# Side-chain changes in a minibinder against a Steinernema SynN domain-containing protein

The target is a SynN domain-containing protein from Steinernema, possibly just one domain of it: MKTASFGAVQSDQRRSDERFKQQNEVFLKLVQDMRLKHDGEIKKLTEAHAKEMEKVKKAKIAAASAPNNEEIAKLKKVIEEQRERIRILEETVSKAKDLFKDA

The starting minibinder is: SIEELLERLIQLAQQQQQVDAQSQEARKKLKEKIKEALEGEEGGEEKADKAWADLIKLGDKESKILDQLEAVNKQIQAALQQQ

Modelled complex:
Amino acid sequence: MKTASFGAVQSDQRRSDERFKQQNEVFLKLVQDMRLKHDGEIKKLTEAHAKEMEKVKKAKIAAASAPNNEEIAKLKKVIEEQRERIRILEETVSKAKDLFKDA
Amino acid sequence: SIEELLERLIQLAQQQQQVDAQSQEARKKLKEKIKEALEGEEGGEEKADKAWADLIKLGDKESKILDQLEAVNKQIQAALQQQ
Repeated sequence: MKTASFGAVQSDQRRSDERFKQQNEVFLKLVQDMRLKHDGEIKKLTEAHAKEMEKVKKAKIAAASAPNNEEIAKLKKVIEEQRERIRILEETVSKAKDLFKDA
Repeated sequence: SIEELLERLIQLAQQQQQVDAQSQEARKKLKEKIKEALEGEEGGEEKADKAWADLIKLGDKESKILDQLEAVNKQIQAALQQQ
């Protein structure tokens, strides 16, 4: 290696090393920016999931309330039918009592 | 060596790409499970929470990969400063 070539080789290596350092600094900042973005996305995802699960719970409660109202309506219908049967029986007994009253 | 550190960066970048793809699929599955839960599917709430937990595990894995990327990059910077 000639003396002038030796000096030129060192200069090229230093410029290559400096470009490499600059590339690594850019990459480090990219990684740090990716972390901030990732942390923000996880926070948003967690908040969105909590909201969606609240919607699921409300839909489940609404569905449960609908069957309860239907069951209550069925029971009310049965009760009204029984009251009518009792009324008829009471009327029958009353008529029977009137027949014996003349005795 | 710097060469070993550069190989490590490449491996971590490949792992990050794989986790990102898995996270995108997990997000699609979560949306499907939420829709099924809203439609009254039996056990839908539990399935949606499991899909969310799976997605968060991938998020934790991505965070660890980013930690390792940052650490390896700082090791490269330190090695270059000793020259």

All structures and outcomes here are computed from predictions of the binding interface, not measured.

## Step 1: A48F

Changing A48 to phenylalanine in the binder's second helix sharply decreases predicted affinity. The alanine rests against target M53, whereas the variant cannot be placed on the target with confidence. A likely reading is that a spot suited to a methyl group has no room for a ring. The starting design remains the incumbent, the best so far and the basis for the next change.

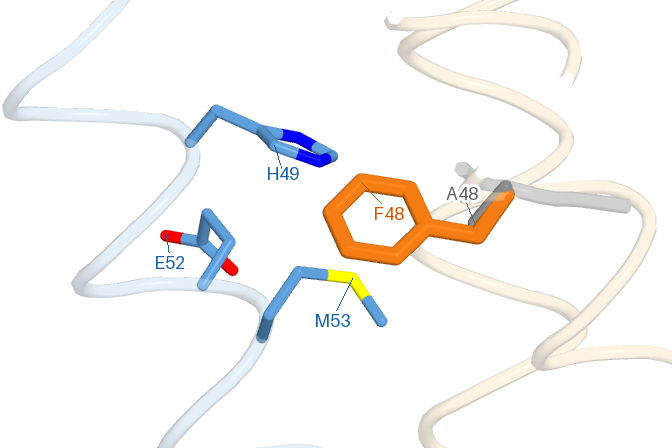
A48F laid onto the earlier pose, with the old side chain in gray, the new one in orange and target H49, E52 and M53 in blue. The close-ups each come from a single predicted structure, whose polar contacts are dashed; a bond that most other predictions lack is treated as absent in the text.

## Step 2: E45T

With E45T, also in helix 2, the design ranks lower, so glutamate stays. E45 lies across target M53 and V56, while threonine reaches only M53. Glutamate's methylene groups can pack against nonpolar neighbors, and that reach probably matters here. Elsewhere, binder W52 picks up target T46, and binder N73 loses a hydrogen bond to target N24.

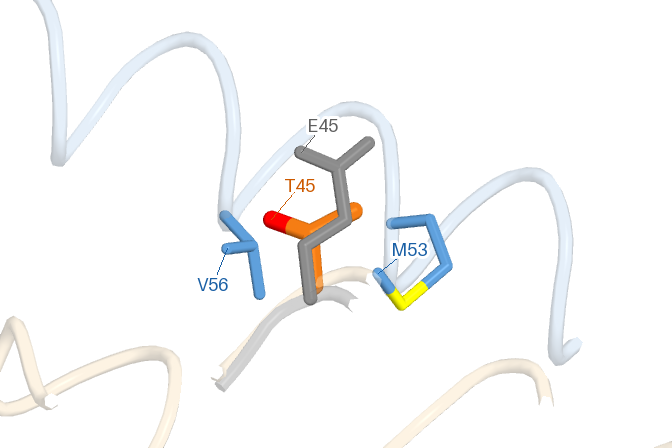
E45T beside target M53 and V56, with the old binder laid onto the new pose.

## Step 3: E62D

Shortening E62 to aspartate in helix 2 weakens the modelled interaction, and the change is dropped. Both residues pack against target H38, and aspartate adds a hydrogen bond to it. Binder W52 also gains contact with target T46. These contacts don't explain the decline, but they show that an extra hydrogen bond is no guarantee of improvement.

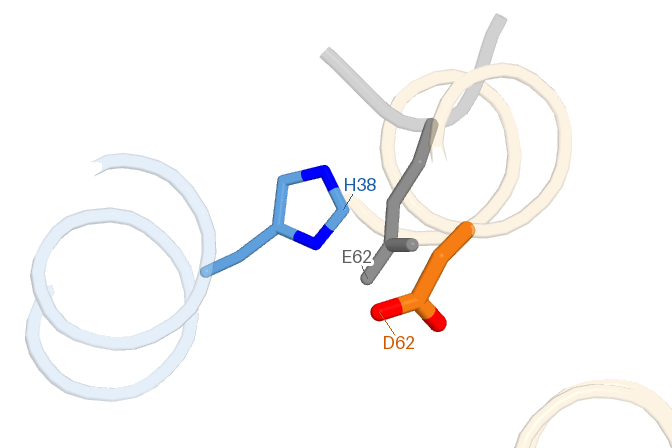
E62D next to target H38.

## Step 4: L80A

L80A, near the end of helix 2, is disfavored by the calculation. Alanine still meets target F20 and K21, as leucine does, but offers less nonpolar surface, and binder L9 loses its contact with target F27. Thinner packing at this end of the interface is the probable cost. The incumbent keeps L80.

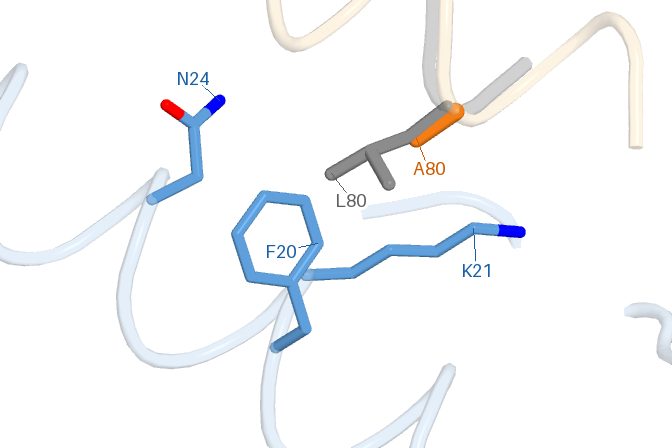
L80A with target F20, K21 and N24.

## Step 5: L38V

Swapping L38 for valine in helix 1 ranks far worse and is discarded. Leucine leans on target K55 and V56; with valine, the prediction finds no reliable binding arrangement. Valine is hydrophobic too, but it is shorter and branches next to the backbone, so leucine's reach or its greater preference for helices may be what counts.

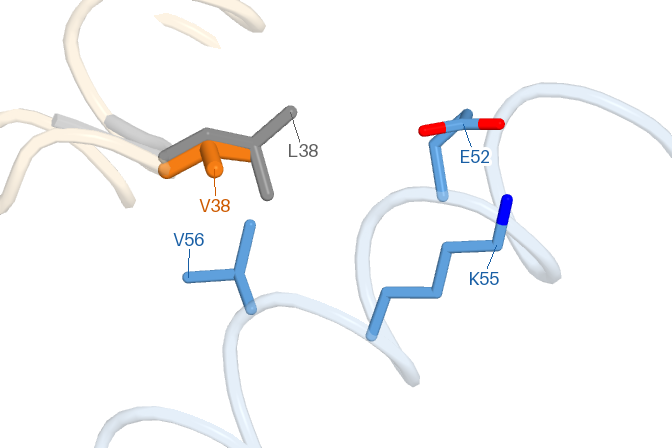
L38V with target E52, K55 and V56.

## Step 6: D49Q

Replacing D49 with glutamine in helix 2 increases predicted affinity. Aspartate hydrogen-bonds to target H49, and glutamine keeps that bond while also packing against target M53. Its longer, flexible, neutral side chain seems able to serve both partners. The gain comes even though binder L55 eases off target L45 and binder N73 loses a hydrogen bond to target N24. The D49Q design becomes the incumbent.

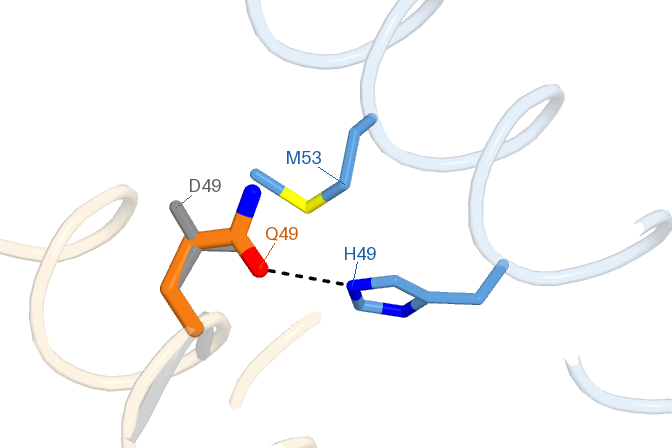
D49Q beside target H49 and M53.

## Step 7: L38P

Proline in place of L38 in helix 1 makes the modelled interaction much weaker, so leucine stays. The incumbent's packing against target K55 and V56 gives way to a complex too uncertain to interpret. Proline lacks the backbone NH that helical hydrogen bonding needs and, like valine, lacks leucine's reach. Either shortcoming could be responsible.

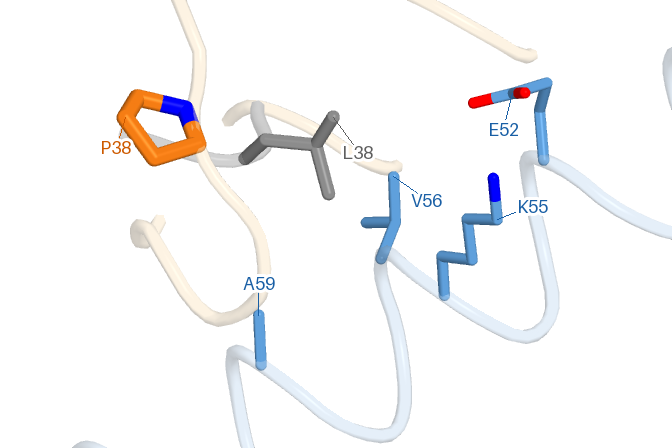
L38P laid onto the earlier pose, with target E52, K55, V56 and A59.

## Step 8: W52T

Predicted affinity drops steeply with W52T in helix 2. In the incumbent, tryptophan spreads over target L45, T46 and H49, while the threonine variant has no dependable pose. A small side chain cannot cover the surface that an indole ring does, which suggests that W52 is a central anchor. It is retained.

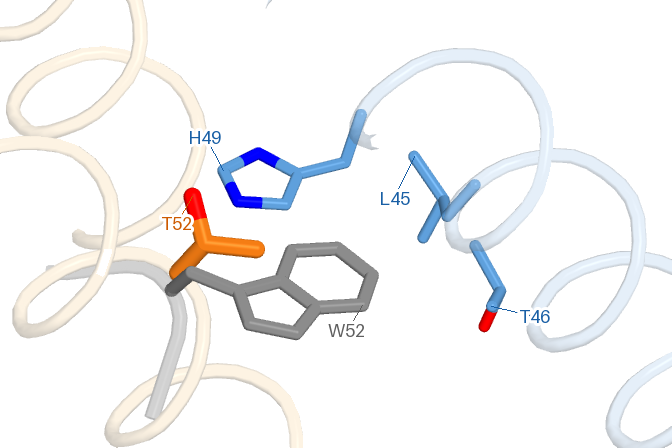
W52T laid onto the earlier pose, with target L45, T46 and H49.

## Step 9: L55M

L55M in helix 2 leaves the ranking essentially unchanged. Leucine only grazes target L45, and the more flexible methionine settles against it. The added packing brings no clear benefit, perhaps because holding a flexible chain still has its own cost. The incumbent continues with leucine.

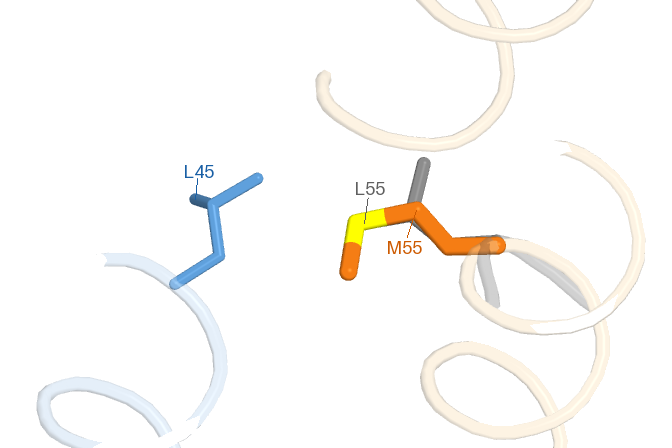
L55M next to target L45.

## Step 10: R27Y

Changing R27 to tyrosine in helix 1 ranks lower and is not kept. Arginine forms a salt bridge with target E41, which tyrosine trades for packing against target L45. Meanwhile, binder S63 shifts its hydrogen bonding from target H38 to R35. The new nonpolar contact apparently does not repay the loss of the charge pair.

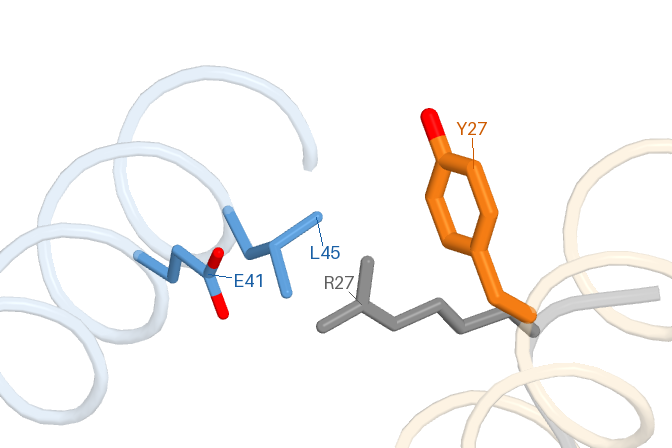
R27Y with target E41 and L45.

## Step 11: G59N

With G59N in helix 2, predicted affinity stays about level. The backbone hydrogen bond with target H38 survives, and asparagine adds packing against target H38 and I42. There seems to be room for a side chain here but little reward for this one, so the incumbent keeps glycine.

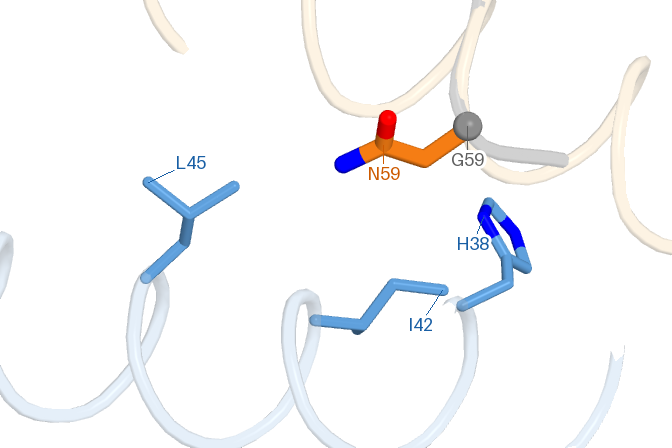
G59N with target H38, I42 and L45.

## Step 12: S63E

The calculation strongly disfavors S63E in helix 2. Serine hydrogen-bonds to target H38, whereas glutamate merely brushes target R35 and H38. Binder L55 regains its packing on target L45, without rescuing the design. Glutamate may be too long to reproduce serine's bond, leaving a charge at the interface with no good partner. S63 stays.

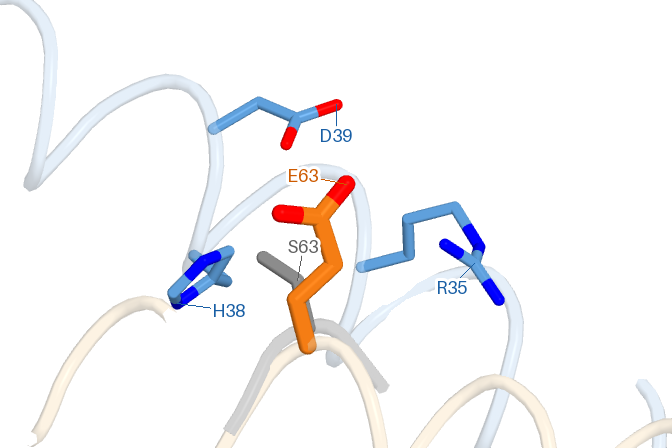
S63E with target R35, H38 and D39.

## Step 13: Q49Y

Turning Q49 into tyrosine in helix 2 ranks far below the incumbent. Glutamine bonds to target H49 and lies against target M53, but the tyrosine variant yields no trustworthy complex. Taken with the aspartate result, this suggests that the position benefits from a slender, flexible extension and cannot accommodate a rigid ring. Glutamine is carried forward.

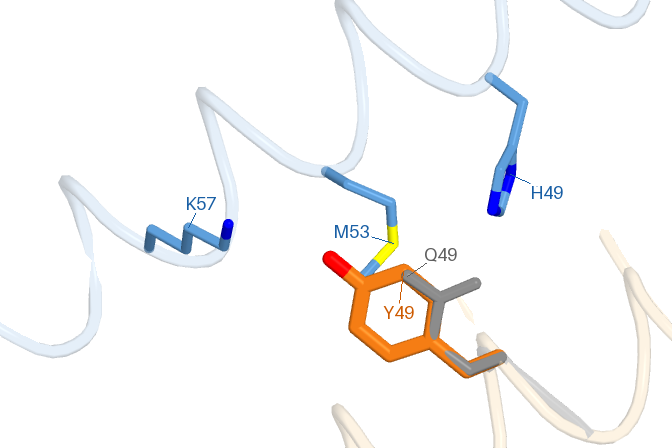
Q49Y laid onto the earlier pose, with target H49, M53 and K57.

## Step 14: L69F

The modelled interaction gets weaker with L69F in helix 2, and the change is set aside. Leucine touches target F27 and V31, while phenylalanine holds only V31. Binder L9 also loses target F27, and binder S63 loses its hydrogen bond to target H38. The larger ring may be nudging the helices out of their close fit.

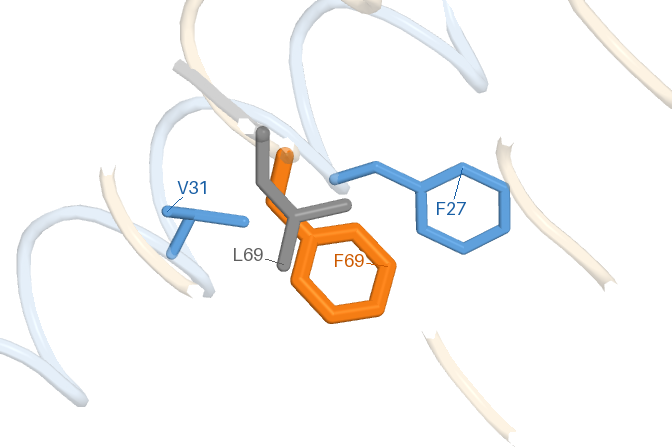
L69F beside target F27 and V31.

## Step 15: L66N

L66N in helix 2 causes a large decrease in predicted affinity. Leucine nestles among target M34, R35 and H38, and with asparagine the binder's placement becomes uncertain. Methionine, the aliphatic stem of arginine and the face of histidine all offer packing surface, which a short polar amide probably serves poorly. The incumbent is unchanged.

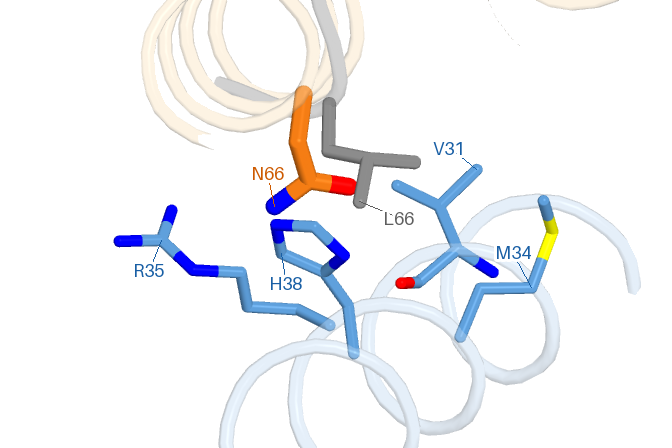
L66N laid onto the earlier pose, with target V31, M34, R35 and H38.

## Step 16: E70I

Replacing E70 with isoleucine in helix 2 strengthens the modelled interaction. The glutamate, salt-bridged to target R35 in the starting design, hydrogen-bonds to target Q32 in the incumbent. Isoleucine gives up that bond and packs against target L28, V31, Q32 and R35, while binder D67 gains packing on R35. Covering this partly nonpolar patch appears to be worth more than the polar contact. The new incumbent carries both D49Q and E70I.

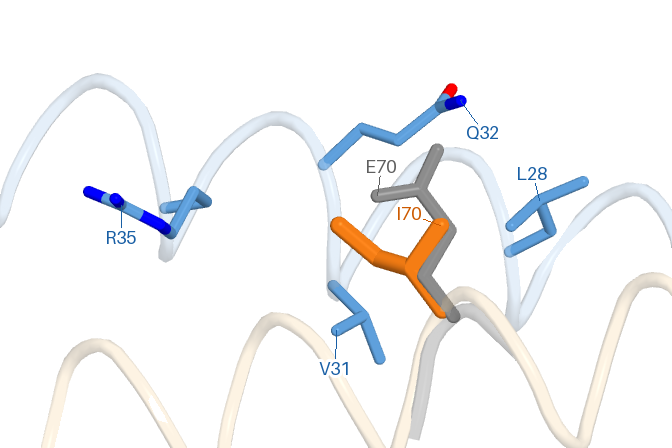
E70I with target L28, V31, Q32 and R35.

## Step 17: I70D

I70D, at the same helix 2 position, ranks much worse, so isoleucine stays. Its packing across target L28, V31, Q32 and R35 shrinks to glancing contact with L28 and V31. Binder D67 also loses its packing on target R35, binder S63 switches its hydrogen bonding from target H38 to R35, and binder N73 picks up target F27. Both acidic residues trail isoleucine here, which supports a preference for hydrophobic coverage.

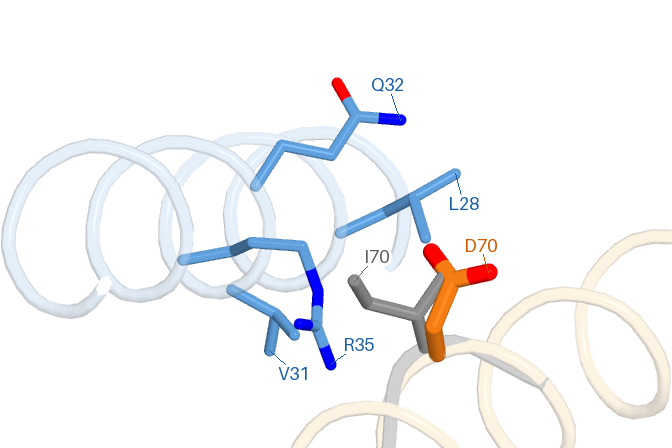
I70D with target L28, V31, Q32 and R35.

## Step 18: R27K

R27K in helix 1 ranks about even with the incumbent. Lysine preserves the salt bridge to target E41 but not arginine's packing on target L45, and binder N73 gains a backbone hydrogen bond with target N24. Since tyrosine offers the packing without the charge and ranks lower, the positive charge looks like the important feature. Arginine is kept.

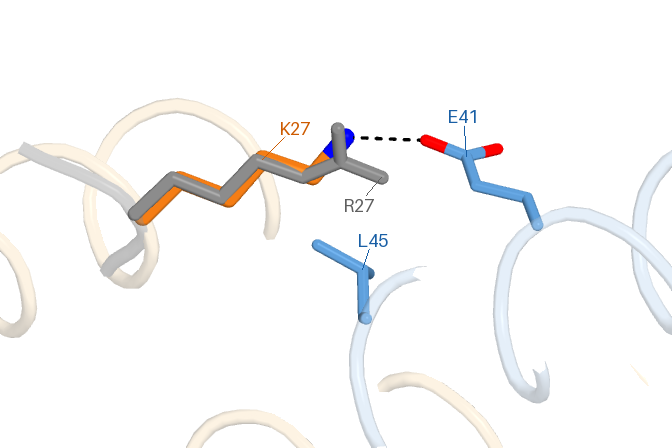
R27K with target E41 and L45.

## The final design: D49Q and E70I

The best design overall combines D49Q with E70I. It ranks far higher than the start, and its interface is predicted with confidence.

Its sequence is: SIEELLERLIQLAQQQQQVDAQSQEARKKLKEKIKEALEGEEGGEEKAQKAWADLIKLGDKESKILDQLIAVNKQIQAALQQQ

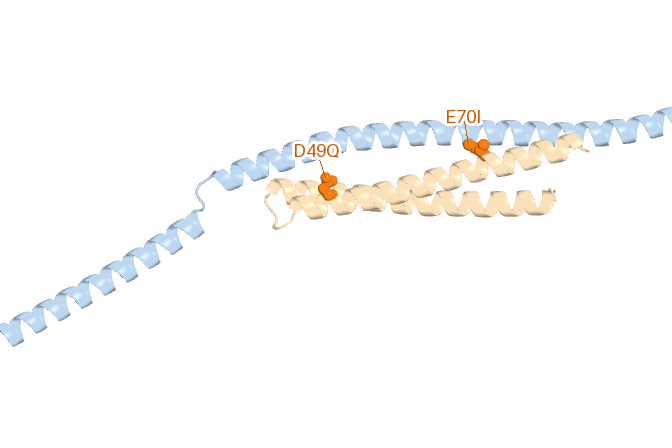
The whole final complex, with the target in pale blue, the binder in pale orange and the changed side chains, Q49 and I70, as orange spheres.

## What this target wants from a binder

The predictions favor a long strip of well-fitted hydrophobic side chains laid along the target's helical surface. The strongest evidence is for binder L38 against target K55 and V56, W52 over target L45, T46 and H49, L66 among target M34, R35 and H38, and I70 on the patch around target L28 and V31. Leucine is also preferred to phenylalanine at binder position 69 and to alanine at 80.

Among the binder's polar positions, the calculation favors side chains matched to their partners in length and charge. That means glutamine at 49 for target H49 and M53, serine at 63 and glutamate at 62 for target H38, glutamate at 45 to span target M53 and V56, and arginine or lysine at 27 for target E41. Binder positions 55 and 59 accept methionine and asparagine, respectively, with no clear gain.

The predictions argue against aromatic rings at binder positions 27, 48, 49 and 69, valine or proline at 38, small polar replacements at 52 and 66, and acidic residues at 63 and 70. Where predicted affinity increases, the change adds packing with a medium-sized side chain, though extra contact alone is not always enough.